The target was bacterial translation initiation factor IF-3.

Target sequence: MELARRVGLDLVEISPNAEPPVCKVMDFGKYKYEIQKKAQEAKKKQKVVEIKEIKIRPNIAEGDYGVKLKNARKFIAEGNKVRVSLQFKGREITHNELGFAVIQKFKADMSDVAKVELEPKLEGKQIFLVIIPN

Starting nanobody, numbered sequentially along the chain: QVQLQESGGGLVQPGGSLRLSCAASGFTISNSNLSWVRQAPGEGREWVSSIFSSDGRPYYADSVKGRFTIARDNVKNTLYLLMDSLKSDDTAVYYCARMDLSTGTASWGQGTQVTVSS

The predicted pose of the binder on its target:
């Protein structure tokens, strides 16, 4: 505790971001969840839910990551499930734990509009995650 | 030359706290994708936490959320993992890593042992 406070007070970018983002996410998440729940119920009366796939690479560039995230947000807004898959090639599989970092980032970046149906799981040479509308 | 040196591990009782440090040289941590990864005896390596240079935000494995805090000190060029409420399941060698996502490669430290035992 003492060391965390001292580090956080001096130069830690995370302390300010952690508290405001956590509080903001909690309040916004509850509000957004309630709105999306009502919309999701209406959509269930109107159409069949589809599963959309988003494929990402462990070495995905920041710009391409943003495009994939935008597409996933669109699919969620339309009421669909999204399957996010991260495929390893060659020697990348020997460092597959770093791929979890990328897919966990994606999971967190979607947490304001989606909830997790299937947590990130390594199967063969890929990690996949399934998310659904709040 | 990229180098990472972990320290701060040790023996601690359940519920205890530790601060791990990763002193970096040969690169600037504020511009880097950084991770903590752990390996328990007889197990594969498990991702613990990351900071990405693109947004500077912390990310955590579900097993450590609310208990661990990743932080960096840009003046000392040092990455930290602040571990609270430690459990026996947290026993592992902890590594820090600098990730180069463009090539799919990483630079690793030699690790520091954390043992949580009563």
């Amino acid at each position: 505790m003492e060391l965390a406070r001292r580090v956080g007070l001096d130069l830690v970018e995370i302390s300010p971001n952690a508290e405001p983002p956590v509080c903001k996410v909690m309040d916004f998440g509850k509000y957004k969840y309630e709105i999306q729940k009502k919309a999701q119920e209406a959509k269930k009366k109107q159409k069949v839910v589809e599963i959309k796939e988003i494929k990402i690479r462990p070495n995905i560039a920041e710009g391409d990551y943003g495009v994939k995230l935008k597409n996933a947000r669109k699919f969620i807004a339309e009421g669909n499930k999204v399957r996010v898959s991260l495929q390893f090639k060659g020697r990348e599989i020997t460092h597959n734990e770093l791929g979890f970092a990328v897919i966990q980032k994606f999971k967190a970046d979607m947490s304001d509009v989606a909830k997790v149906e299937l947590e990130p799981k390594l199967e063969g040479k890929q990690i996949f995650l399934v998310i659904i509308p709040n | 030359q990229v180098q990472l040196q972990e320290s701060g591990g040790g023996l601690v009782q359940p519920g205890g706290s530790l601060r791990l440090s990763c002193a970096a040289s040969g690169f600037t941590i504020s511009n880097s994708n950084l991770s903590w990864v752990r390996q328990a005896p007889g197990e594969g390596r498990e991702w613990v936490s990351s900071i990405f240079s693109s947004d500077g935000r912390p990310y955590y494995a579900d097993s450590v959320k609310g208990r661990f805090t990743i932080a960096r000190d840009n003046v000392k060029n040092t990455l930290y993992l602040l571990m609270d409420s430690l459990k026996s399941d947290d026993t592992a060698v902890y590594y820090c890593a600098r990730m180069d996502l463009s090539t799919g490669t990483a630079s690793w430290g030699q690790g520091t042992q954390v043992t949580v035992s009563s």

All structures and effects described here are computed predictions that have not been checked by experiment.

## Trial 1: Gly104Val

Gly104Val, in CDR3, made predicted binding stronger. Glycine had only grazed target Asn59, whereas valine packed against target Pro58, Asn59 and Glu92. The added nonpolar surface probably helped, although the pose also shifted and contacts changed elsewhere. This variant became the parent sequence.

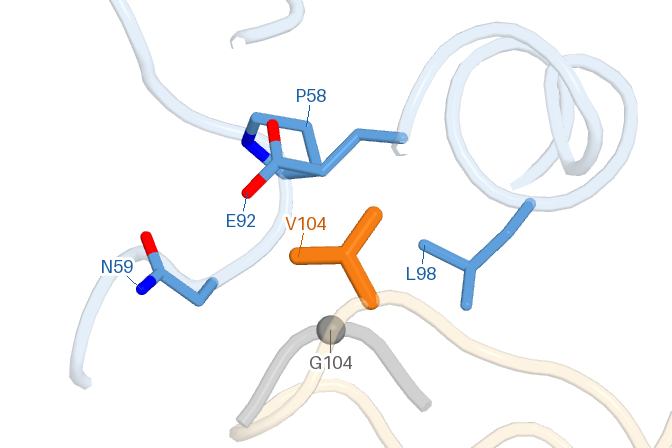
Gly104Val with target Pro58, Asn59, Glu92 and Leu98, showing the old residue in gray, the new in orange and the target's in blue. In every panel, a dashed line is a polar contact in that particular model; the text counts only contacts that most of the models share.

## Trial 2: Ser35His and Arg57Lys

Ser35His in CDR1 and Arg57Lys in CDR2 were together expected to enhance affinity, and both were kept. Serine had hardly reached target Ala101, while the larger histidine rested against Leu98 on a target helix. Arginine's salt bridge to target Asp109 disappeared, and lysine found no stable partner in the shifted pose. The histidine packing was a plausible source of the gain, but neither substitution was tested alone.

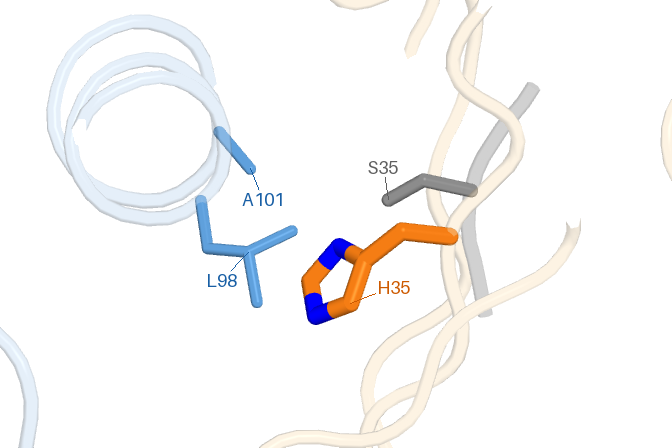
Ser35His beside target Leu98 and Ala101.

## Trial 3: Ser54Asn and Tyr59Trp

With Ser54Asn and Tyr59Trp in CDR2, predicted binding was far weaker. In the parent sequence, Ser54 touched target Glu62, and Tyr59 lay against target Lys105, Ala108 and Asp109, hydrogen-bonding to the aspartate. Tryptophan is bulkier and lacks the hydroxyl, so it may have fitted poorly. The variant could not be placed reliably on the target, leaving the cause uncertain.

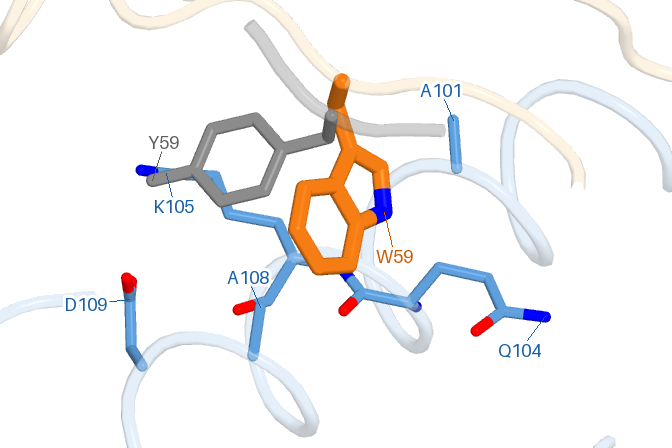
Tyr59Trp with target Ala101, Gln104, Lys105, Ala108 and Asp109.

## Trial 4: Ile29Phe and Val104Gly

Pairing Ile29Phe in CDR1 with the reversion Val104Gly strengthened predicted binding, and both entered the parent sequence. Binder position 29 had no lasting target contact before or after. Glycine gave up valine's packing on target Asn59 and Glu92 but made a backbone hydrogen bond to target His95. Binder Trp47, Ala97 and Trp108 also gained packing on target Phe100, Leu98 and His95, respectively. Glycine's flexibility may have let CDR3 settle differently in this background, or Phe29 may have acted indirectly.

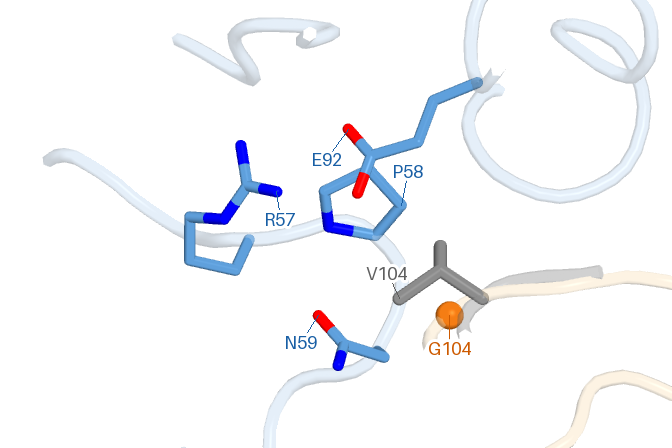
Val104Gly with target Arg57, Pro58, Asn59 and Glu92.

## Trial 5: Ser53Gly and Asp100Asn

Predicted binding was stronger with Ser53Gly in CDR2 and Asp100Asn in CDR3, so both were carried forward. Neither residue at binder position 53 engaged the target, and position 100 only brushed target Asn59 either way. Binder Ser54 left target Glu62, while binder Asp55 lost both a salt bridge to target Lys105 and an unfavorable approach to target Asp109. These contacts offered no clear explanation for the gain.

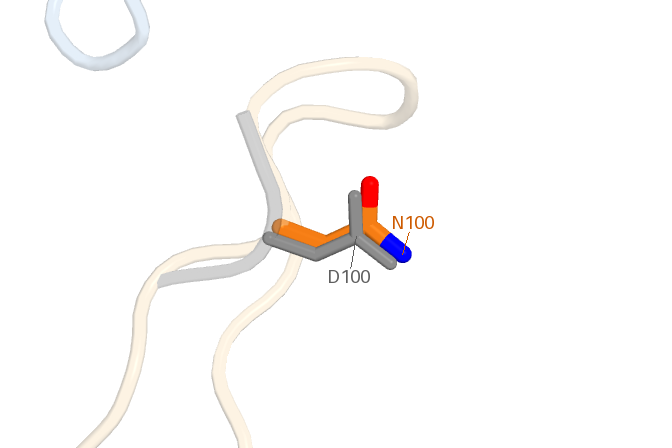
Asp100Asn, with no target residue near enough to draw.

## Trial 6: His35Ser and Met99Leu

His35Ser with Met99Leu in CDR3 was expected to reduce affinity sharply. Serine kept only a trace of histidine's contact with target Leu98. Methionine had spanned target Pro58, Asn59 and Leu98, but the shorter, branched leucine reached only Leu98. Either loss of packing could have mattered, and the parent sequence stayed unchanged.

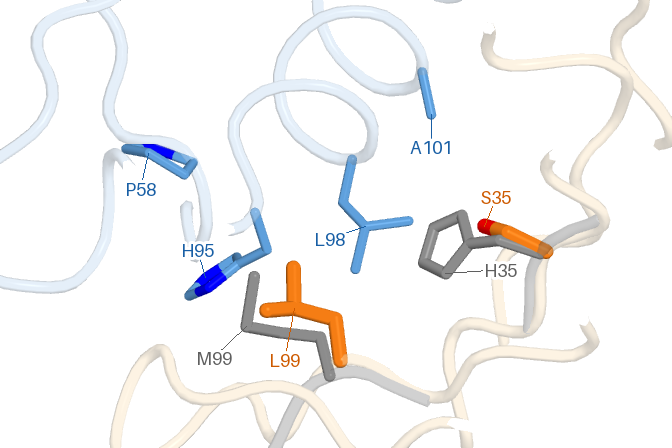
Met99Leu and His35Ser with target Pro58, His95, Leu98 and Ala101, the old binder overlaid on the new pose.

## Trial 7: Tyr59Asn and Thr103Asn

Tyr59Asn with Thr103Asn in CDR3 left predicted binding about the same, and neither was kept. The binder's new Asn59 hydrogen-bonded to the backbone of target Gln104, replacing tyrosine's contacts with target Lys105, Ala108 and Asp109. Binder position 103 remained peripheral. The new bond and a restored salt bridge from binder Asp55 to target Lys105 may have offset the losses, which included framework salt bridges.

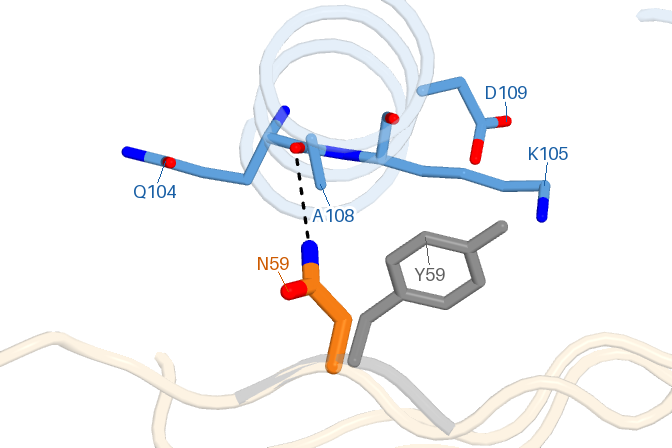
Tyr59Asn with target Gln104, Lys105, Ala108 and Asp109.

## Trial 8: Met99Glu

On its own, Met99Glu made predicted binding much weaker. Glutamate still touched target Leu98 but lost target Pro58 and Asn59, and the backbone hydrogen bond from binder Leu101 to target Asn59 disappeared. A carboxylate is costly to remove from water, so it probably suited this largely nonpolar site poorly.

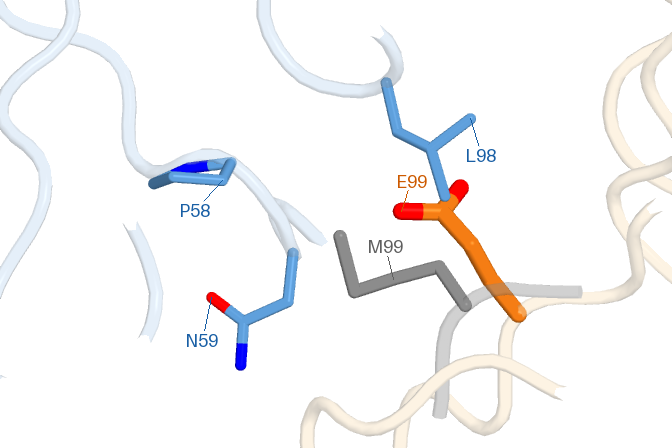
Met99Glu with target Pro58, Asn59 and Leu98.

## Trial 9: Met99Ile and Gly104Tyr

The combination of Met99Ile and Gly104Tyr was expected to reduce affinity. Of methionine's partners, isoleucine retained only target Leu98. Tyrosine went well beyond glycine's faint contacts, packing against target Pro58, Asn59 and Glu92 and hydrogen-bonding to the backbone of target Gly99. Those additions may have been too little to compensate for losing methionine's reach.

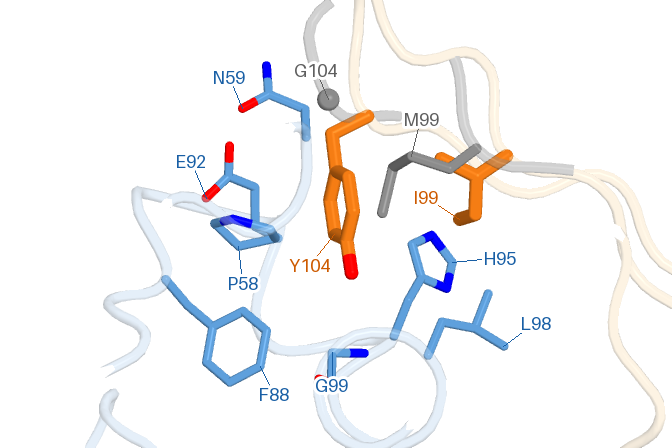
Gly104Tyr and Met99Ile with target Pro58, Asn59, Phe88, Glu92, His95, Leu98 and Gly99.

## Trial 10: Thr103Gln and Ala106Tyr

Predicted binding was far weaker after Thr103Gln and Ala106Tyr in CDR3. Glutamine lost threonine's glancing contact with target Asn59. Tyrosine kept alanine's contact with target His95 and extended onto target Leu98, while binder Ala97 and Met99 lost their hold on that leucine. The large ring may have displaced packing that was already useful.

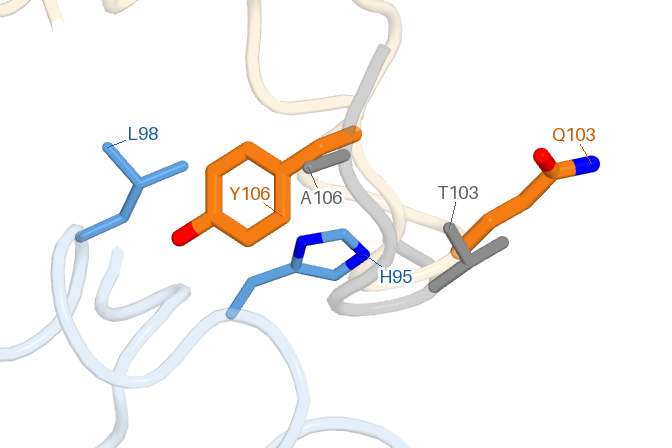
Ala106Tyr and Thr103Gln with target His95 and Leu98.

## Trial 11: Ser54Gly

Ser54Gly had little effect on predicted affinity and was not adopted. Both residues only skimmed target Glu62, suggesting that the side chain contributed little. Binder Arg45 lost its hydrogen bond to the backbone of target Thr94 and its salt bridge to target Glu97, without evident cost.

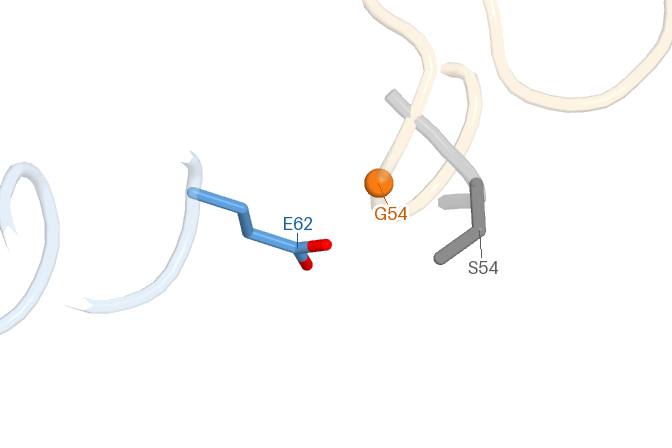
Ser54Gly near target Glu62.

## Trial 12: Leu101Met

Predicted binding was essentially unchanged by Leu101Met in CDR3, so leucine stayed. Both residues packed against target Asn59 and hydrogen-bonded to it through their own backbone. A main-chain bond can survive a side-chain swap, which may explain why a similarly sized nonpolar residue served equally well.

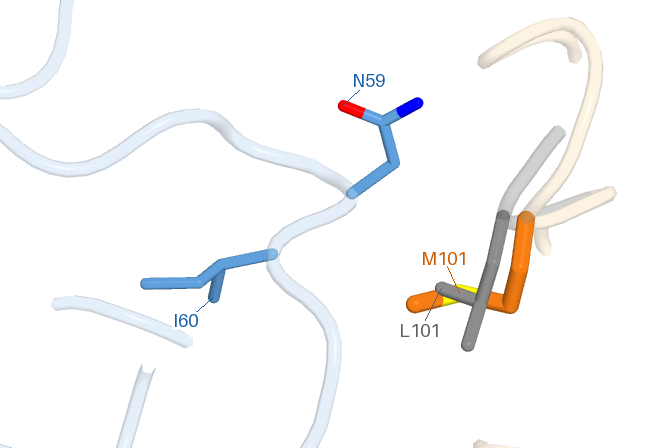
Leu101Met with target Asn59 and Ile60.

## Trial 13: Asn100Leu and Ser102His

Together, Asn100Leu and Ser102His in CDR3 were expected to reduce affinity greatly. Both positions had only marginal contact with target Asn59 before and after, though binder Leu101, between them, stopped packing against it. The direct contacts explained little of so large a loss; a change in the loop's preferred shape was one possibility.

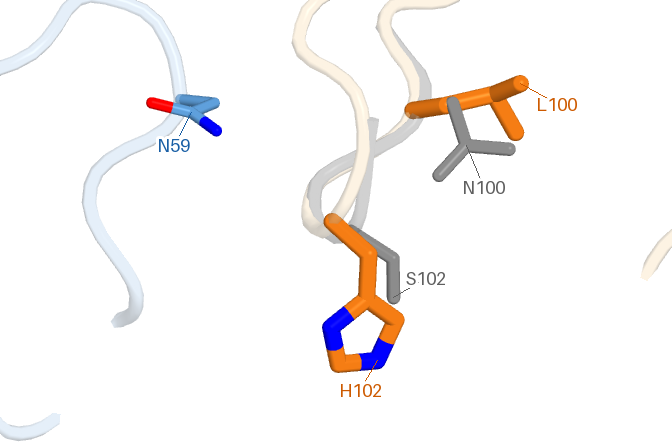
Asn100Leu and Ser102His near target Asn59.

## Trial 14: Leu101His and Gly104Leu

Leu101His with Gly104Leu gave much weaker predicted binding. Histidine preserved the backbone hydrogen bond to target Asn59 but lost the packing. Unlike glycine, the new leucine lay against target Pro58, Asn59 and Glu92, while binder Met99 lost target Pro58 and binder Trp108 lost target His95. Competition for space, the more polar histidine, or both could have been responsible.

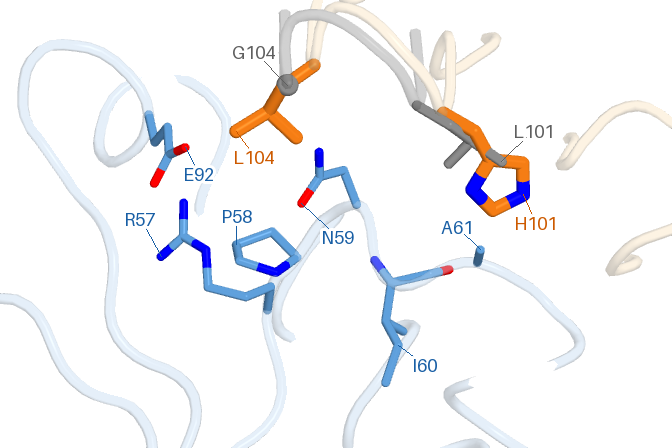
Gly104Leu and Leu101His with target Arg57, Pro58, Asn59, Ile60, Ala61 and Glu92.

## Trial 15: Phe52Val and Gly104Arg

A large reduction in affinity was predicted for Phe52Val in CDR2 with Gly104Arg. Phenylalanine had covered target Ala101, Val102 and Lys105, while glycine had scarcely met target Asn59 and Glu92. No dependable pose emerged for the variant. Valine may have been too small for the helical patch, or arginine too bulky for its site.

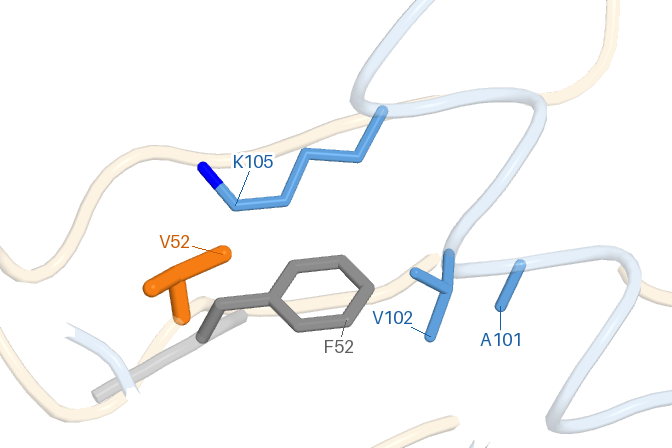
Phe52Val with target Ala101, Val102 and Lys105, the variant overlaid on the parent's pose.

## Trial 16: Phe29Ile and His35Ser

The reversions Phe29Ile and His35Ser made predicted binding far weaker. Binder position 29 again made no stable target contact, and serine traded histidine's packing on target Leu98 for a faint touch on target Ala101. Binder Trp47, Ala97 and Met99 also lost packing. Together with trial 6, this suggested a role for His35, although an indirect contribution from Phe29 remained possible.

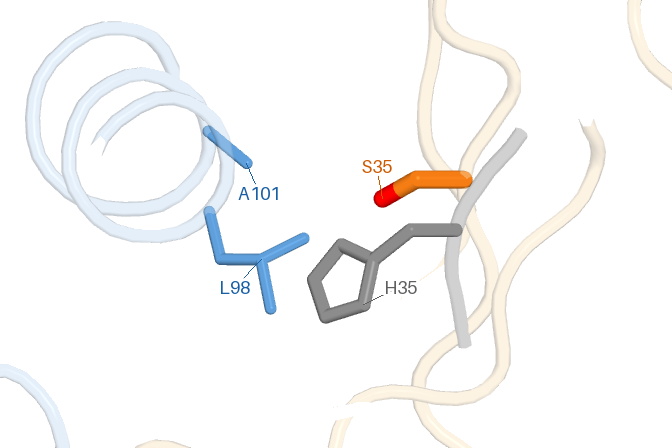
His35Ser with target Leu98 and Ala101.

## What the predictions favored

The best design came from trial 5, with far stronger predicted binding than the start and a confidently modelled interface. It carried Ile29Phe, Ser35His, Ser53Gly, Arg57Lys and Asp100Asn, with glycine restored at position 104.

Final sequence: QVQLQESGGGLVQPGGSLRLSCAASGFTFSNSNLHWVRQAPGEGREWVSSIFGSDGKPYYADSVKGRFTIARDNVKNTLYLLMDSLKSDDTAVYYCARMNLSTGTASWGQGTQVTVSS

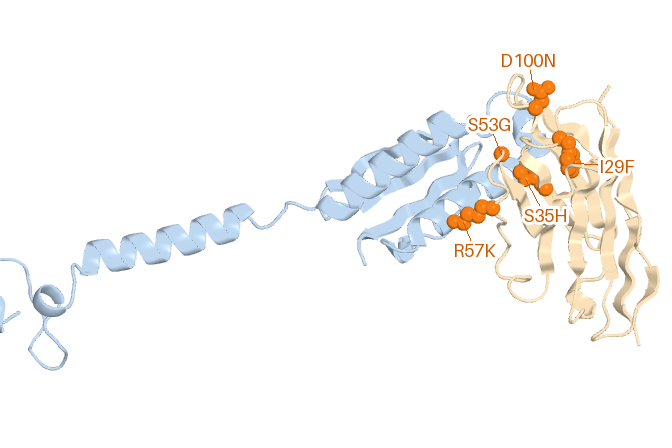
The final complex, with the target pale blue, the binder pale orange and side chains that differ from the start as orange spheres.

The predictions favored close packing around target Leu98, supplied by binder His35, Ala97, Met99 and Trp108. At binder position 99, they preferred a long, flexible, nonpolar side chain: of those tried, only methionine also reached the target loop at Pro58 and Asn59. Binder position 101 held target Asn59 through a backbone hydrogen bond and packing, with leucine or methionine equally acceptable.

Further along the target helix, the binder's aromatic Trp47, Phe52 and Tyr59 covered the face from Phe100 to Asp109, although asparagine was tolerated at binder position 59 in one pair. In the final model, binder Arg45, Lys57 and Asp62 formed salt bridges with target Glu97, Asp109 and Lys107, respectively, but the Arg45 bridge appeared dispensable.

The clearest thing to avoid was glutamate at binder position 99. Paired substitutions also argued, less directly, against shrinking binder His35 or Phe52, enlarging Tyr59 or Ala106, and combining Leu100 with His102. Valine helped at binder position 104 early on, but every later pair with a larger residue there had weaker predicted binding, even when that residue added contacts.